The starting design is a 69-residue minibinder, made of two helices with a strand between them, set against a LysR substrate-binding domain-containing protein from Enterobacteriaceae.

Target sequence: MPLIGGFQEAYPEIDLELDFSDRVVDVIDEGFDVVFRVGQLSDSRLTSRQVARINMQLVASPAYVAKNGLPDSVESLAHHHCIQYRYPTTGRLEAWPLPEEYRGSLSFSKRLVCNSADARLGLALQGHGIALMPDLLSAPYLASGDLVVVLGQSVQKEYQLHLLWPTNKHAMPRLREFVDYFHHHLS

Starting design: RRERRRERRRRERREGRRRREEARRRGEEPLFVAFVPPHDEEDDELDDESQDEWNYWLSVLRRFAGYVV

A model of the two together, with the target as the first chain:
């Protein structure tokens, strides 16, 4: 279930306005009540609460695995179809969170490279390869069995999702309900 | 160049704040929620690596929130 939809069902009396700004946001100067952030921002005017962990994991479909085998080592990734992500501004490929002994020593095929997280998810679901994916996106498909985790004990990286809000809004009931909701449902 | 971009951003911030303050004055106020990049810079500009990281997480969070591109 989508995150915002669940909140709206639980609190139909609380209206939301979402801003997906492509610029740096100053929470206080711009008058926002609360922000989502990956990682914590140190600002004495803001209160922060971790509400979720996001795990980057390798995933593939059962169809891919049936055709190509399940990788049993980090080295074997060199012989698999690894769907790469290219950052548009720098032109760099996203680095996979490999164990320290493999960093810089493995070369992946550039046979399939894309610049969209949605497209990468779709390609993995269709059996075109192994993709690095935040579990926020892969979780429904892991639950349904449409994706499986690849090398889960060896390749992973954790990020934290935070809510931040101006400290002077602490007593605002709607804000508290919002923060408490996501803390209970994402943690 | 940088000064023009900073002035434009300051104007955009003032306009956004004014709109949200007006909504609050009318008593029709929603919760105003934003999504911000995973970096620690204080100024209005991102370097290329920070911009790439932010665009990535913005796309993830947009889909996670149920918003379709």
């Amino acid at each position: 279930m989508p995150l915002i939809g669940g909140f709206q069902e639980a609190y139909p009396e609380i209206d939301l306005e979402l801003d997906f700004s492509d610029r740096v946001v100053d929470v206080i100067d711009e008058g926002f009540d609360v922000v989502f952030r990956v990682g914590q921002l140190s600002d004495s005017r803001l209160t922060s609460r971790q509400v979720a962990r996001i795990n980057m994991q390798l995933v593939a479909s059962p169809a891919y695995v049936a055709k190509n085998g399940l990788p049993d080592s980090v080295e074997s990734l060199a012989h698999h179809h690894c769907i790469q992500y290219r950052y548009p501004t720098t032109g760099r490929l996203e680095a996979w969170p490999l164990p320290e002994e493999y960093r810089g020593s493995l070369s992946f095929s550039k046979r399939l490279v894309c610049n969209s997280a949605d497209a990468r998810l779709g390609l993995a679901l269709q059996g075109h390869g192994i993709a690095l994916m935040p579990d926020l996106l892969s979780a429904p498909y892991l639950a349904s069995g449409d994706l499986v985790v690849v090398l889960g004990q060896s390749v992973q990286k954790e990020y934290q999702l935070h809510l931040l809000w101006p400290t002077n809004k602490h007593a605002m009931p709607r804000l508290r309900e919002f923060v408490d909701y996501f803390h209970h449902h994402l943690s | 160049r940088r000064e023009r971009r900073r002035e434009r951003r300051r104007r955009e911030r003032r306009e956004g704040r004014r709109r949200r303050e007006e909504a609050r004055r009318r008593g029709e106020e929603p919760l105003f929620v934003a999504f911000v990049p995973p970096h620690d810079e204080e100024d209005d500009e991102l370097d290329d690596e920070s911009q790439d990281e932010w665009n990535y997480w913005l796309s993830v969070l947009r889909r996670f929130a149920g918003y379709v591109v």

Nothing here has been assayed; all structures and effects on binding are a model's predictions.

The binder's strand, L31 to V36, pairs with two target strands, around E17 and V34. Its first helix lays arginines against target D29 and E30, while its second rests on a largely hydrophobic surface that includes target F20, V38 and L137. All mutations are in the binder, and each step is built on and compared with the current lead, the best design so far.

Step 1 is R19Q, at a first-helix arginine that forms a salt bridge with target E17. With this mutation, the complex is predicted to stay about as stable as before. Glutamine finds no lasting partner, which suggests that the bridge is worth little, as is common for charge pairs near solvent. The starting design remains the lead.

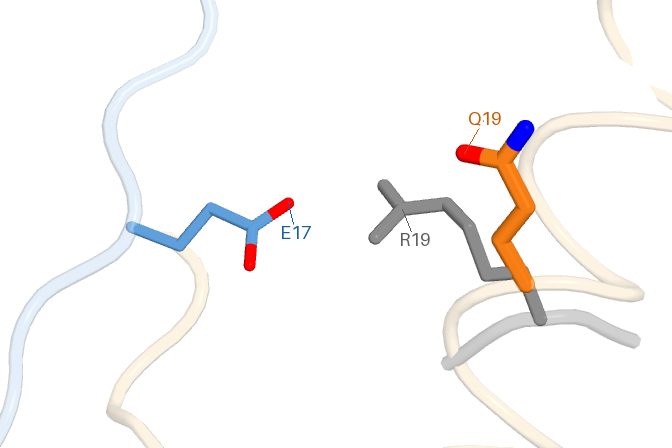
R19Q beside target E17, with the old side chain in gray, the new one in orange and the target in blue. Each close-up shows one of several predicted models, with close polar atoms joined by dashes; the text goes by what most predictions agree on, which may be fewer bonds.

Step 2 is A34V, in the strand, where alanine touches target F32 and makes backbone hydrogen bonds with target V34 and F36. It would seem that A34V leaves predicted affinity higher. Valine keeps those contacts and adds target D19 and V35, while binder V36 gains a backbone bond to target V38. A β-branched side chain suits a strand and probably fills space that alanine leaves empty. A34V is carried forward.

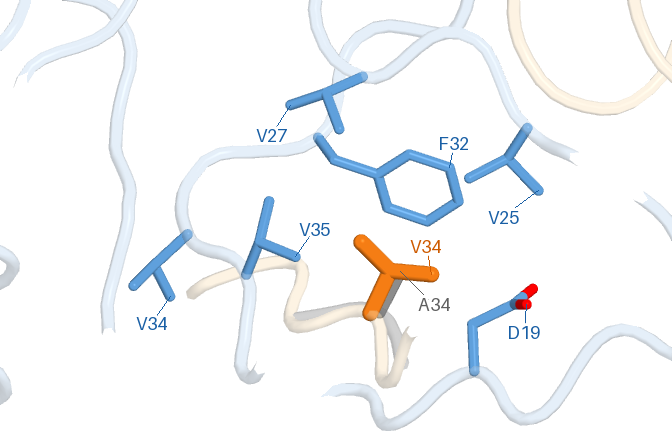
A34V among target D19, F32, V34 and V35.

Step 3 pairs R9N with S59D. In the first helix R9 lies against target R23, and in the second S59 grazes target A117. One would expect this variant to bind more tightly than the current lead. Both new residues keep the same contacts, and binder R17 gains a salt bridge with target D29. Removing a positive charge beside target R23 may ease repulsion, though neither mutation is tested alone. Both are kept.

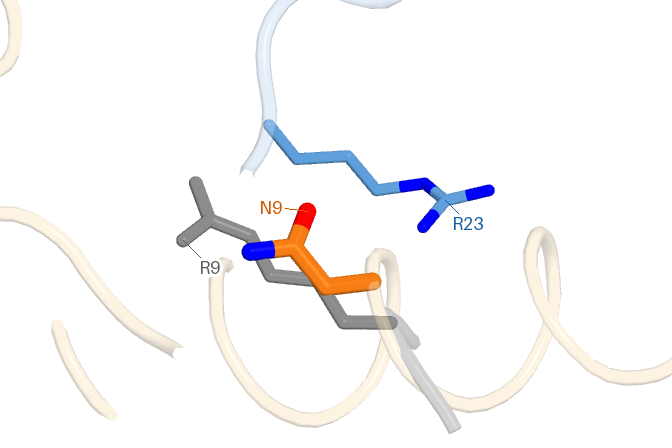
R9N next to target R23.

Step 4 combines R17Y and F35S. Binder R17 pairs with target D29 and touches E30, while the strand's F35 nestles among target L18, F20 and F36. Owing to these mutations, the modelled complex weakens greatly. Tyrosine lies along target D29, E30 and G31 without the salt bridge, and serine keeps only the backbone bond to target D19. Emptying a hydrophobic pocket is a likely cost, and the lost charge pair may add to it. Neither is kept.

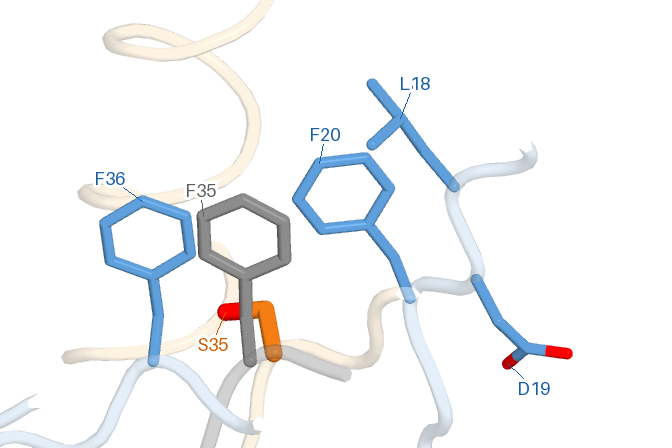
F35S with target L18, D19, F20 and F36.

Step 5 makes the loop mutations E29R, E41D and D43E. The backbone of E29 bonds to target R174, E41 touches target L41 and bonds to the backbone of target S42, and D43 brushes target V24. It would seem that the set leaves computed affinity higher. R29 now forms a salt bridge with target D33, despite nearby target K169 and R174, and D41 forms one with target R37. E43 stays peripheral. Either new charge pair could explain the gain, and all three mutations join the lead.

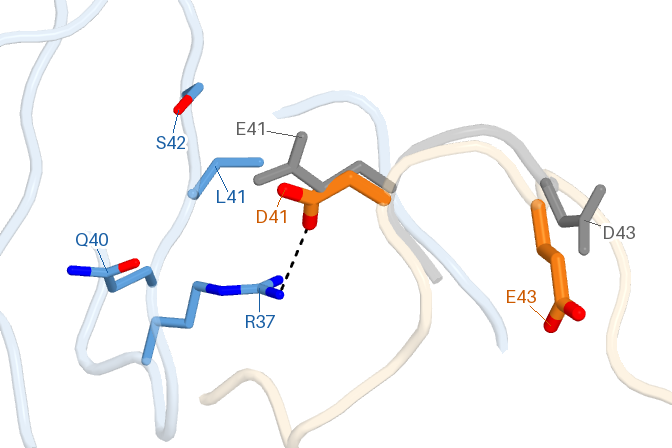
E41D and D43E with target R37, Q40, L41 and S42.

Step 6 tries R13W with R29L. In the first helix, R13 pairs with target E30 and bonds to the backbone of target V24, close to target R23; binder R29 pairs with target D33. One would expect this variant to bind more weakly than the current lead. Tryptophan rests on target D29 and E30, and leucine retains just the backbone bond to target R174. Hydrophobic side chains are probably poor substitutes for arginine at these acidic sites. Both are dropped.

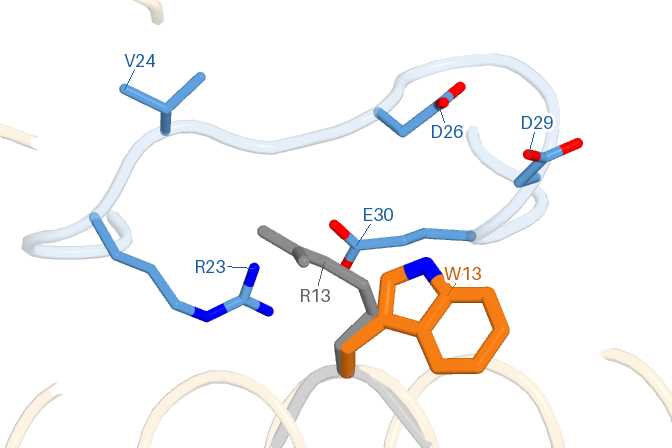
R13W near target R23, V24, D29 and E30.

Step 7 brings together L31K, F32L and R62N. In the strand, L31 sits among target I14, L16 and F178, and binder F32 meets target E17, F32 and D33. In the second helix, R62 leans on target F20. Owing to these mutations, the complex is predicted to weaken sharply. The binder can no longer be placed reliably, so its new contacts are unknown. Putting lysine into a hydrophobic site is a plausible cause, but cannot be separated from the other changes. The lead stands.

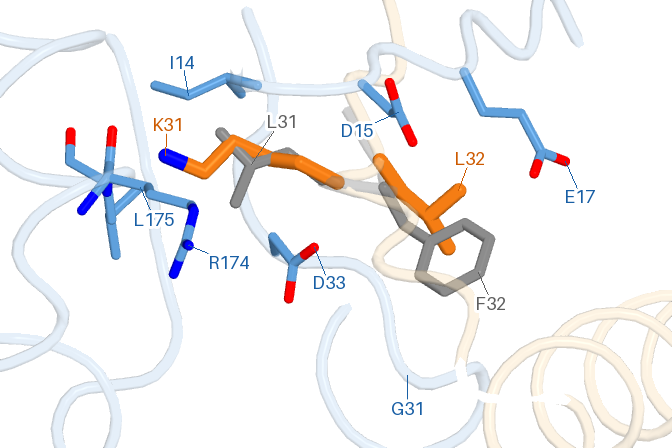
L31K and F32L with target I14, E17, D33 and R174.

Step 8 is V60P, in the second helix, where valine contacts target P134 and L137. It would seem that V60P leaves predicted affinity far lower. Proline still reaches both and adds target A117, but earlier in the helix Q51 loses its bond to target D22 and E53 leaves target Y87. Proline lacks the amide hydrogen that helical bonding needs, so it probably distorts the helix. Valine stays.

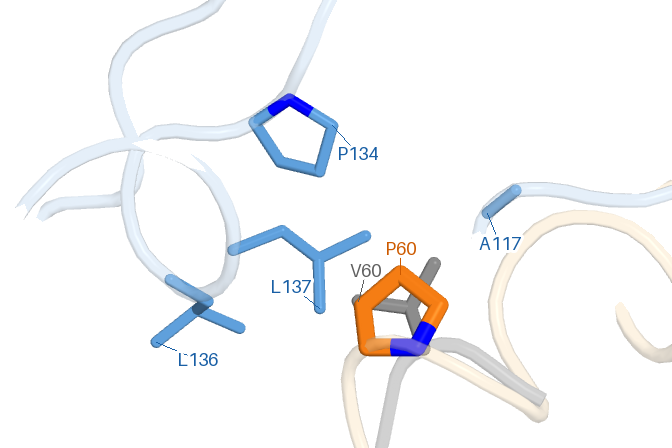
V60P with target A117, P134, L136 and L137.

Step 9 is H39Y, at a loop histidine that touches target V24 and bonds to target R37 through both backbone and side chain. One would expect the variant to bind about as tightly as the current lead. Tyrosine keeps the backbone bond and the contact with target V24, and lies against target R37. That packing may offset the lost side-chain bond. It is not adopted.

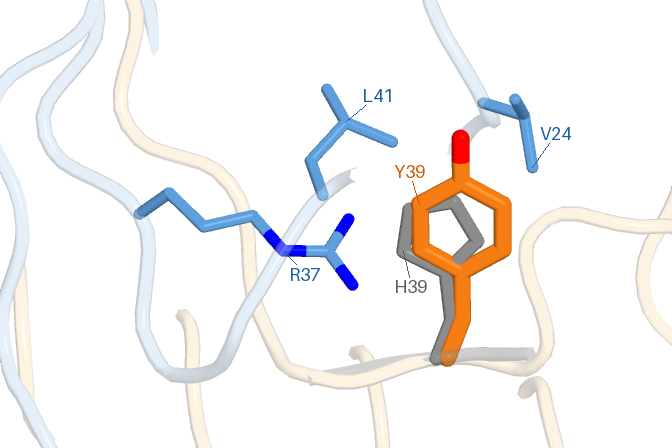
H39Y beside target V24, R37 and L41.

Step 10 alters the second helix with L58G and Y67W. L58 covers target F20 and D22, whereas Y67 only skims target P2. Owing to the pair, the modelled complex weakens severely. Tryptophan reaches target L18 and F20, but glycine holds no stable contact. Glycine both removes packing and tends to loosen helices, which may explain the result, although the bulkier ring could also displace the binder. Neither is retained.

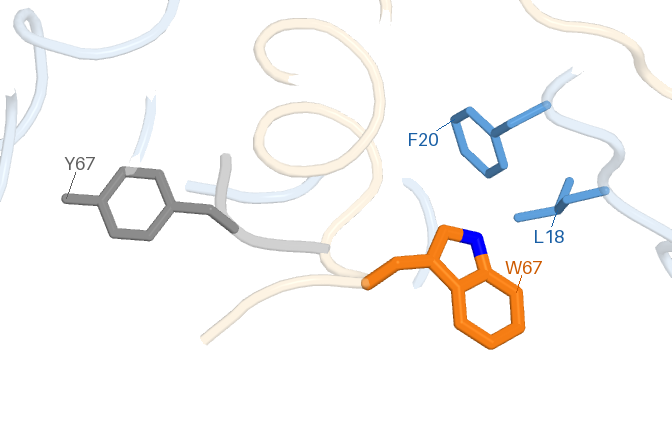
Y67W with target L18 and F20, the old binder superimposed on the new pose.

Step 11 joins P37A to A65L. Just past the strand, P37 lightly touches target R37 and V38; in the second helix, A65 grazes target I4 and F20. It would seem that these mutations leave computed affinity much lower. A37 makes a backbone bond to target R37, L65 makes only glancing contacts, and binder D41 loses its salt bridge. Proline may have been holding the loop in shape, or leucine may fit poorly. The lead is unchanged.

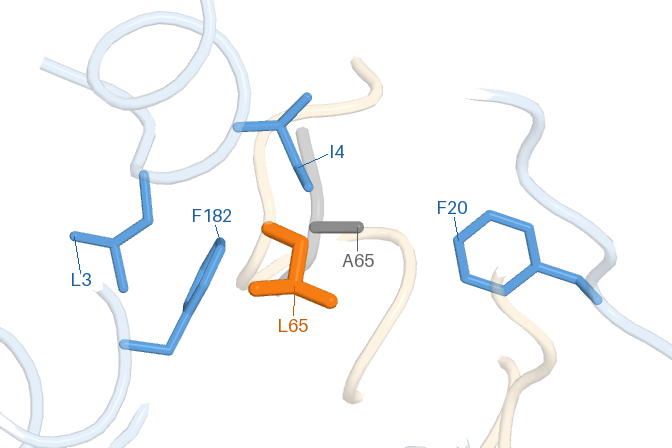
A65L with target L3, I4, F20 and F182.

Step 12 is S50A, at a second-helix serine with no persistent target contact. One would expect this variant to bind about as well as the current lead. Alanine makes no contact either, and the rest of the interface is undisturbed, so the position seems to matter little. Serine stays.

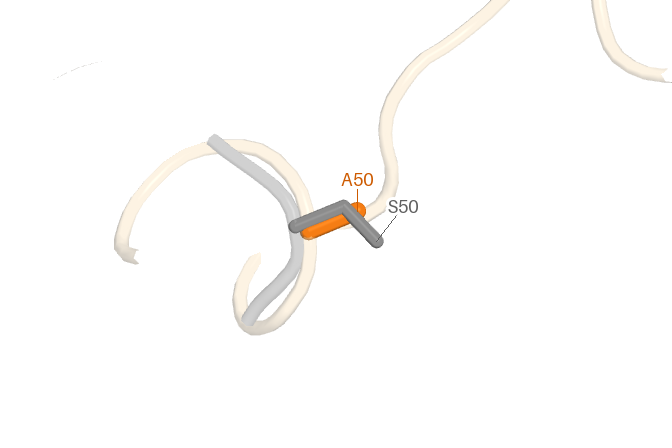
S50A, with no target residue near enough to draw.

Step 13 combines F35Y, Q51K and L61F. F35 occupies the pocket of target L18, F20 and F36; in the second helix, Q51 bonds to the backbone of target D22 and L61 touches target V38. Owing to these mutations, the complex is predicted to weaken greatly. Y35 loses target L18, K51 gives up the hydrogen bond, and F61 spreads onto target F20, L136 and L161. A buried hydroxyl, crowding around target F20 or the missing bond could each contribute. None is kept.

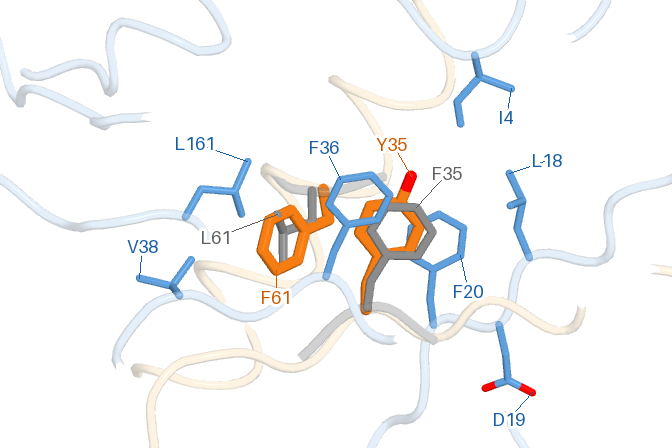
F35Y and L61F among target L18, F20, F36, V38 and L161.

Step 14 makes F35L, L46I and D59N. F35 sits in the same pocket, the loop's L46 rests on target V24, and D59 has no regular partner. It would seem that the combination leaves modelled affinity far lower. L35 no longer reaches target L18, I46 scarcely meets target V24, and N59 brushes target A117 and D118. Binder V36 also loses its backbone bond to target V38. Since the contact with target L18 also lapses in step 1 at no evident cost, a wider loosening of strand and loop seems the likelier reason. All are discarded.

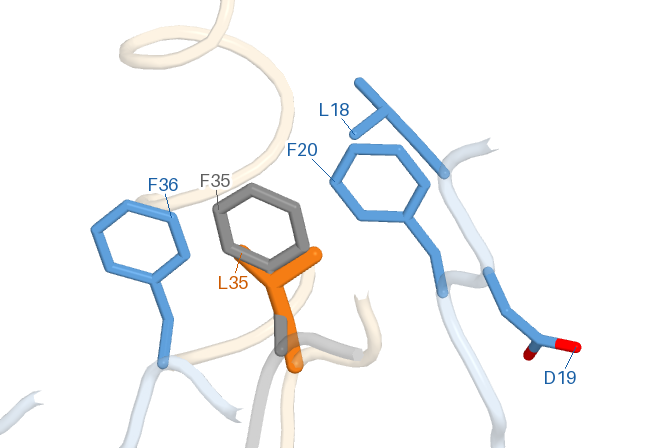
F35L with target L18, D19, F20 and F36.

Step 15 is D41I, at the loop aspartate that pairs with target R37 and touches target L41. One would expect this variant to bind more weakly than the current lead. Isoleucine loses both contacts and merely grazes target V24. As a lone mutation, it supports the idea that an acidic side chain here helps fasten the loop. Aspartate stays.

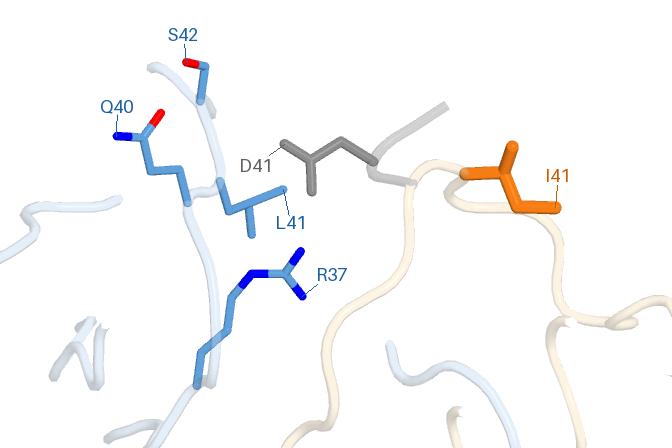
D41I with target R37, Q40, L41 and S42.

Step 16 pairs L46R with A65K. L46 lies on target V24, and A65 is at the fringe of target I4 and F20. Owing to these mutations, the computed complex weakens sharply. Arginine still meets target V24, lysine finds no steady partner, and binder D41 loses target R37 and L41. Both new charges face hydrophobic neighbors, which probably suits them poorly, and the arginine may also disturb the acidic loop. The lead stands.

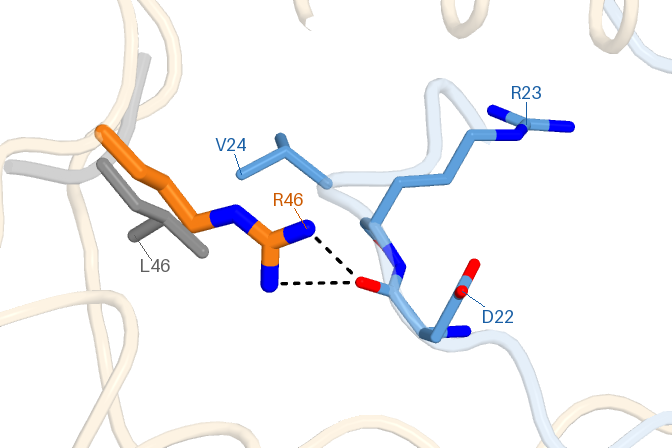
L46R near target D22, R23 and V24.

Step 17 is G66F, near the end of the second helix, where glycine only brushes target P2. It would seem that G66F leaves predicted affinity roughly where it was. The ring settles against target I4, L18 and F20, and binder A65 gains a backbone bond to target I4. The contacts do not explain why no benefit follows. The mutation is not carried forward.

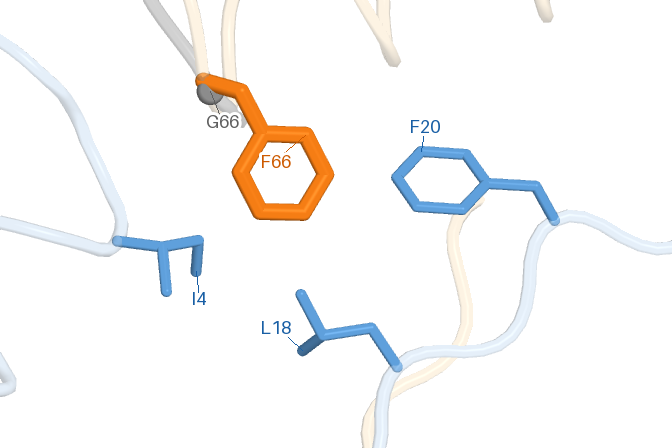
G66F with target I4, L18 and F20.

Step 18 combines R17Y, R19H and P37I. The arginines form salt bridges with target D29 and E17, respectively, and P37 lightly touches target R37 and V38. One would expect this variant to bind far more weakly than the current lead. Y17 lies over target D29, E30 and G31, H19 hydrogen-bonds to target E17, and I37 leans on target R37. Because R19Q gives up its bridge harmlessly, the lost pairing with target D29 or a reshaped loop is the more probable cause. None is adopted.

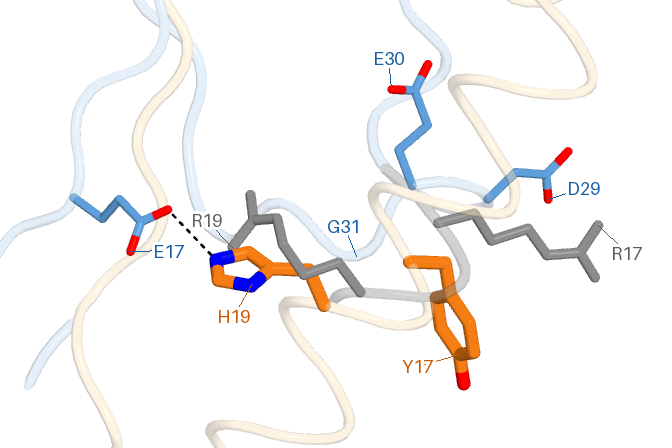
R17Y and R19H with target E17, D29, E30 and G31.

The best design overall is the lead from step 5. It carries R9N, E29R, A34V, E41D, D43E and S59D, has a confidently modelled interface, and is predicted to bind far better than the start.

Final design: RRERRRERNRRERREGRRRREEARRRGERPLFVVFVPPHDDEEDELDDESQDEWNYWLDVLRRFAGYVV

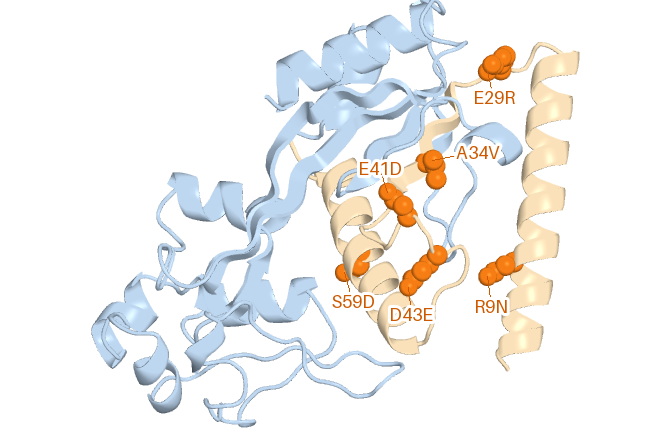
The whole final complex, with the target in pale blue, the binder in pale orange and side chains that differ from the start as orange spheres.

Against this target, the predictions favor a binder strand that pairs along both edges and carries hydrophobic side chains, as in L31, F32, V33, V34 and F35. Valine over alanine at 34 is the one gain traced to a single mutation. Every replacement of F35 fares far worse, though always in company with other changes. The second helix appears to need an unbroken backbone and a hydrophobic face, with W57, L58, V60, L61 and F64 covering the surface around target F20, V38, P134 and L136.

Around this core, the predictions favor complementary charges: binder arginines at 13, 17 and 29 facing target E30, D29 and D33, aspartate at 41 facing target R37, and possibly a neutral residue at 9 beside target R23. Binder positions 19, 39, 50 and 66 tolerate the substitutions tried singly. The clearest things to avoid are proline within the second helix and a hydrophobic replacement for D41. The combined mutations also argue, less directly, against glycine at 58, replacing P37, and positive charges at 31, 46 or 65.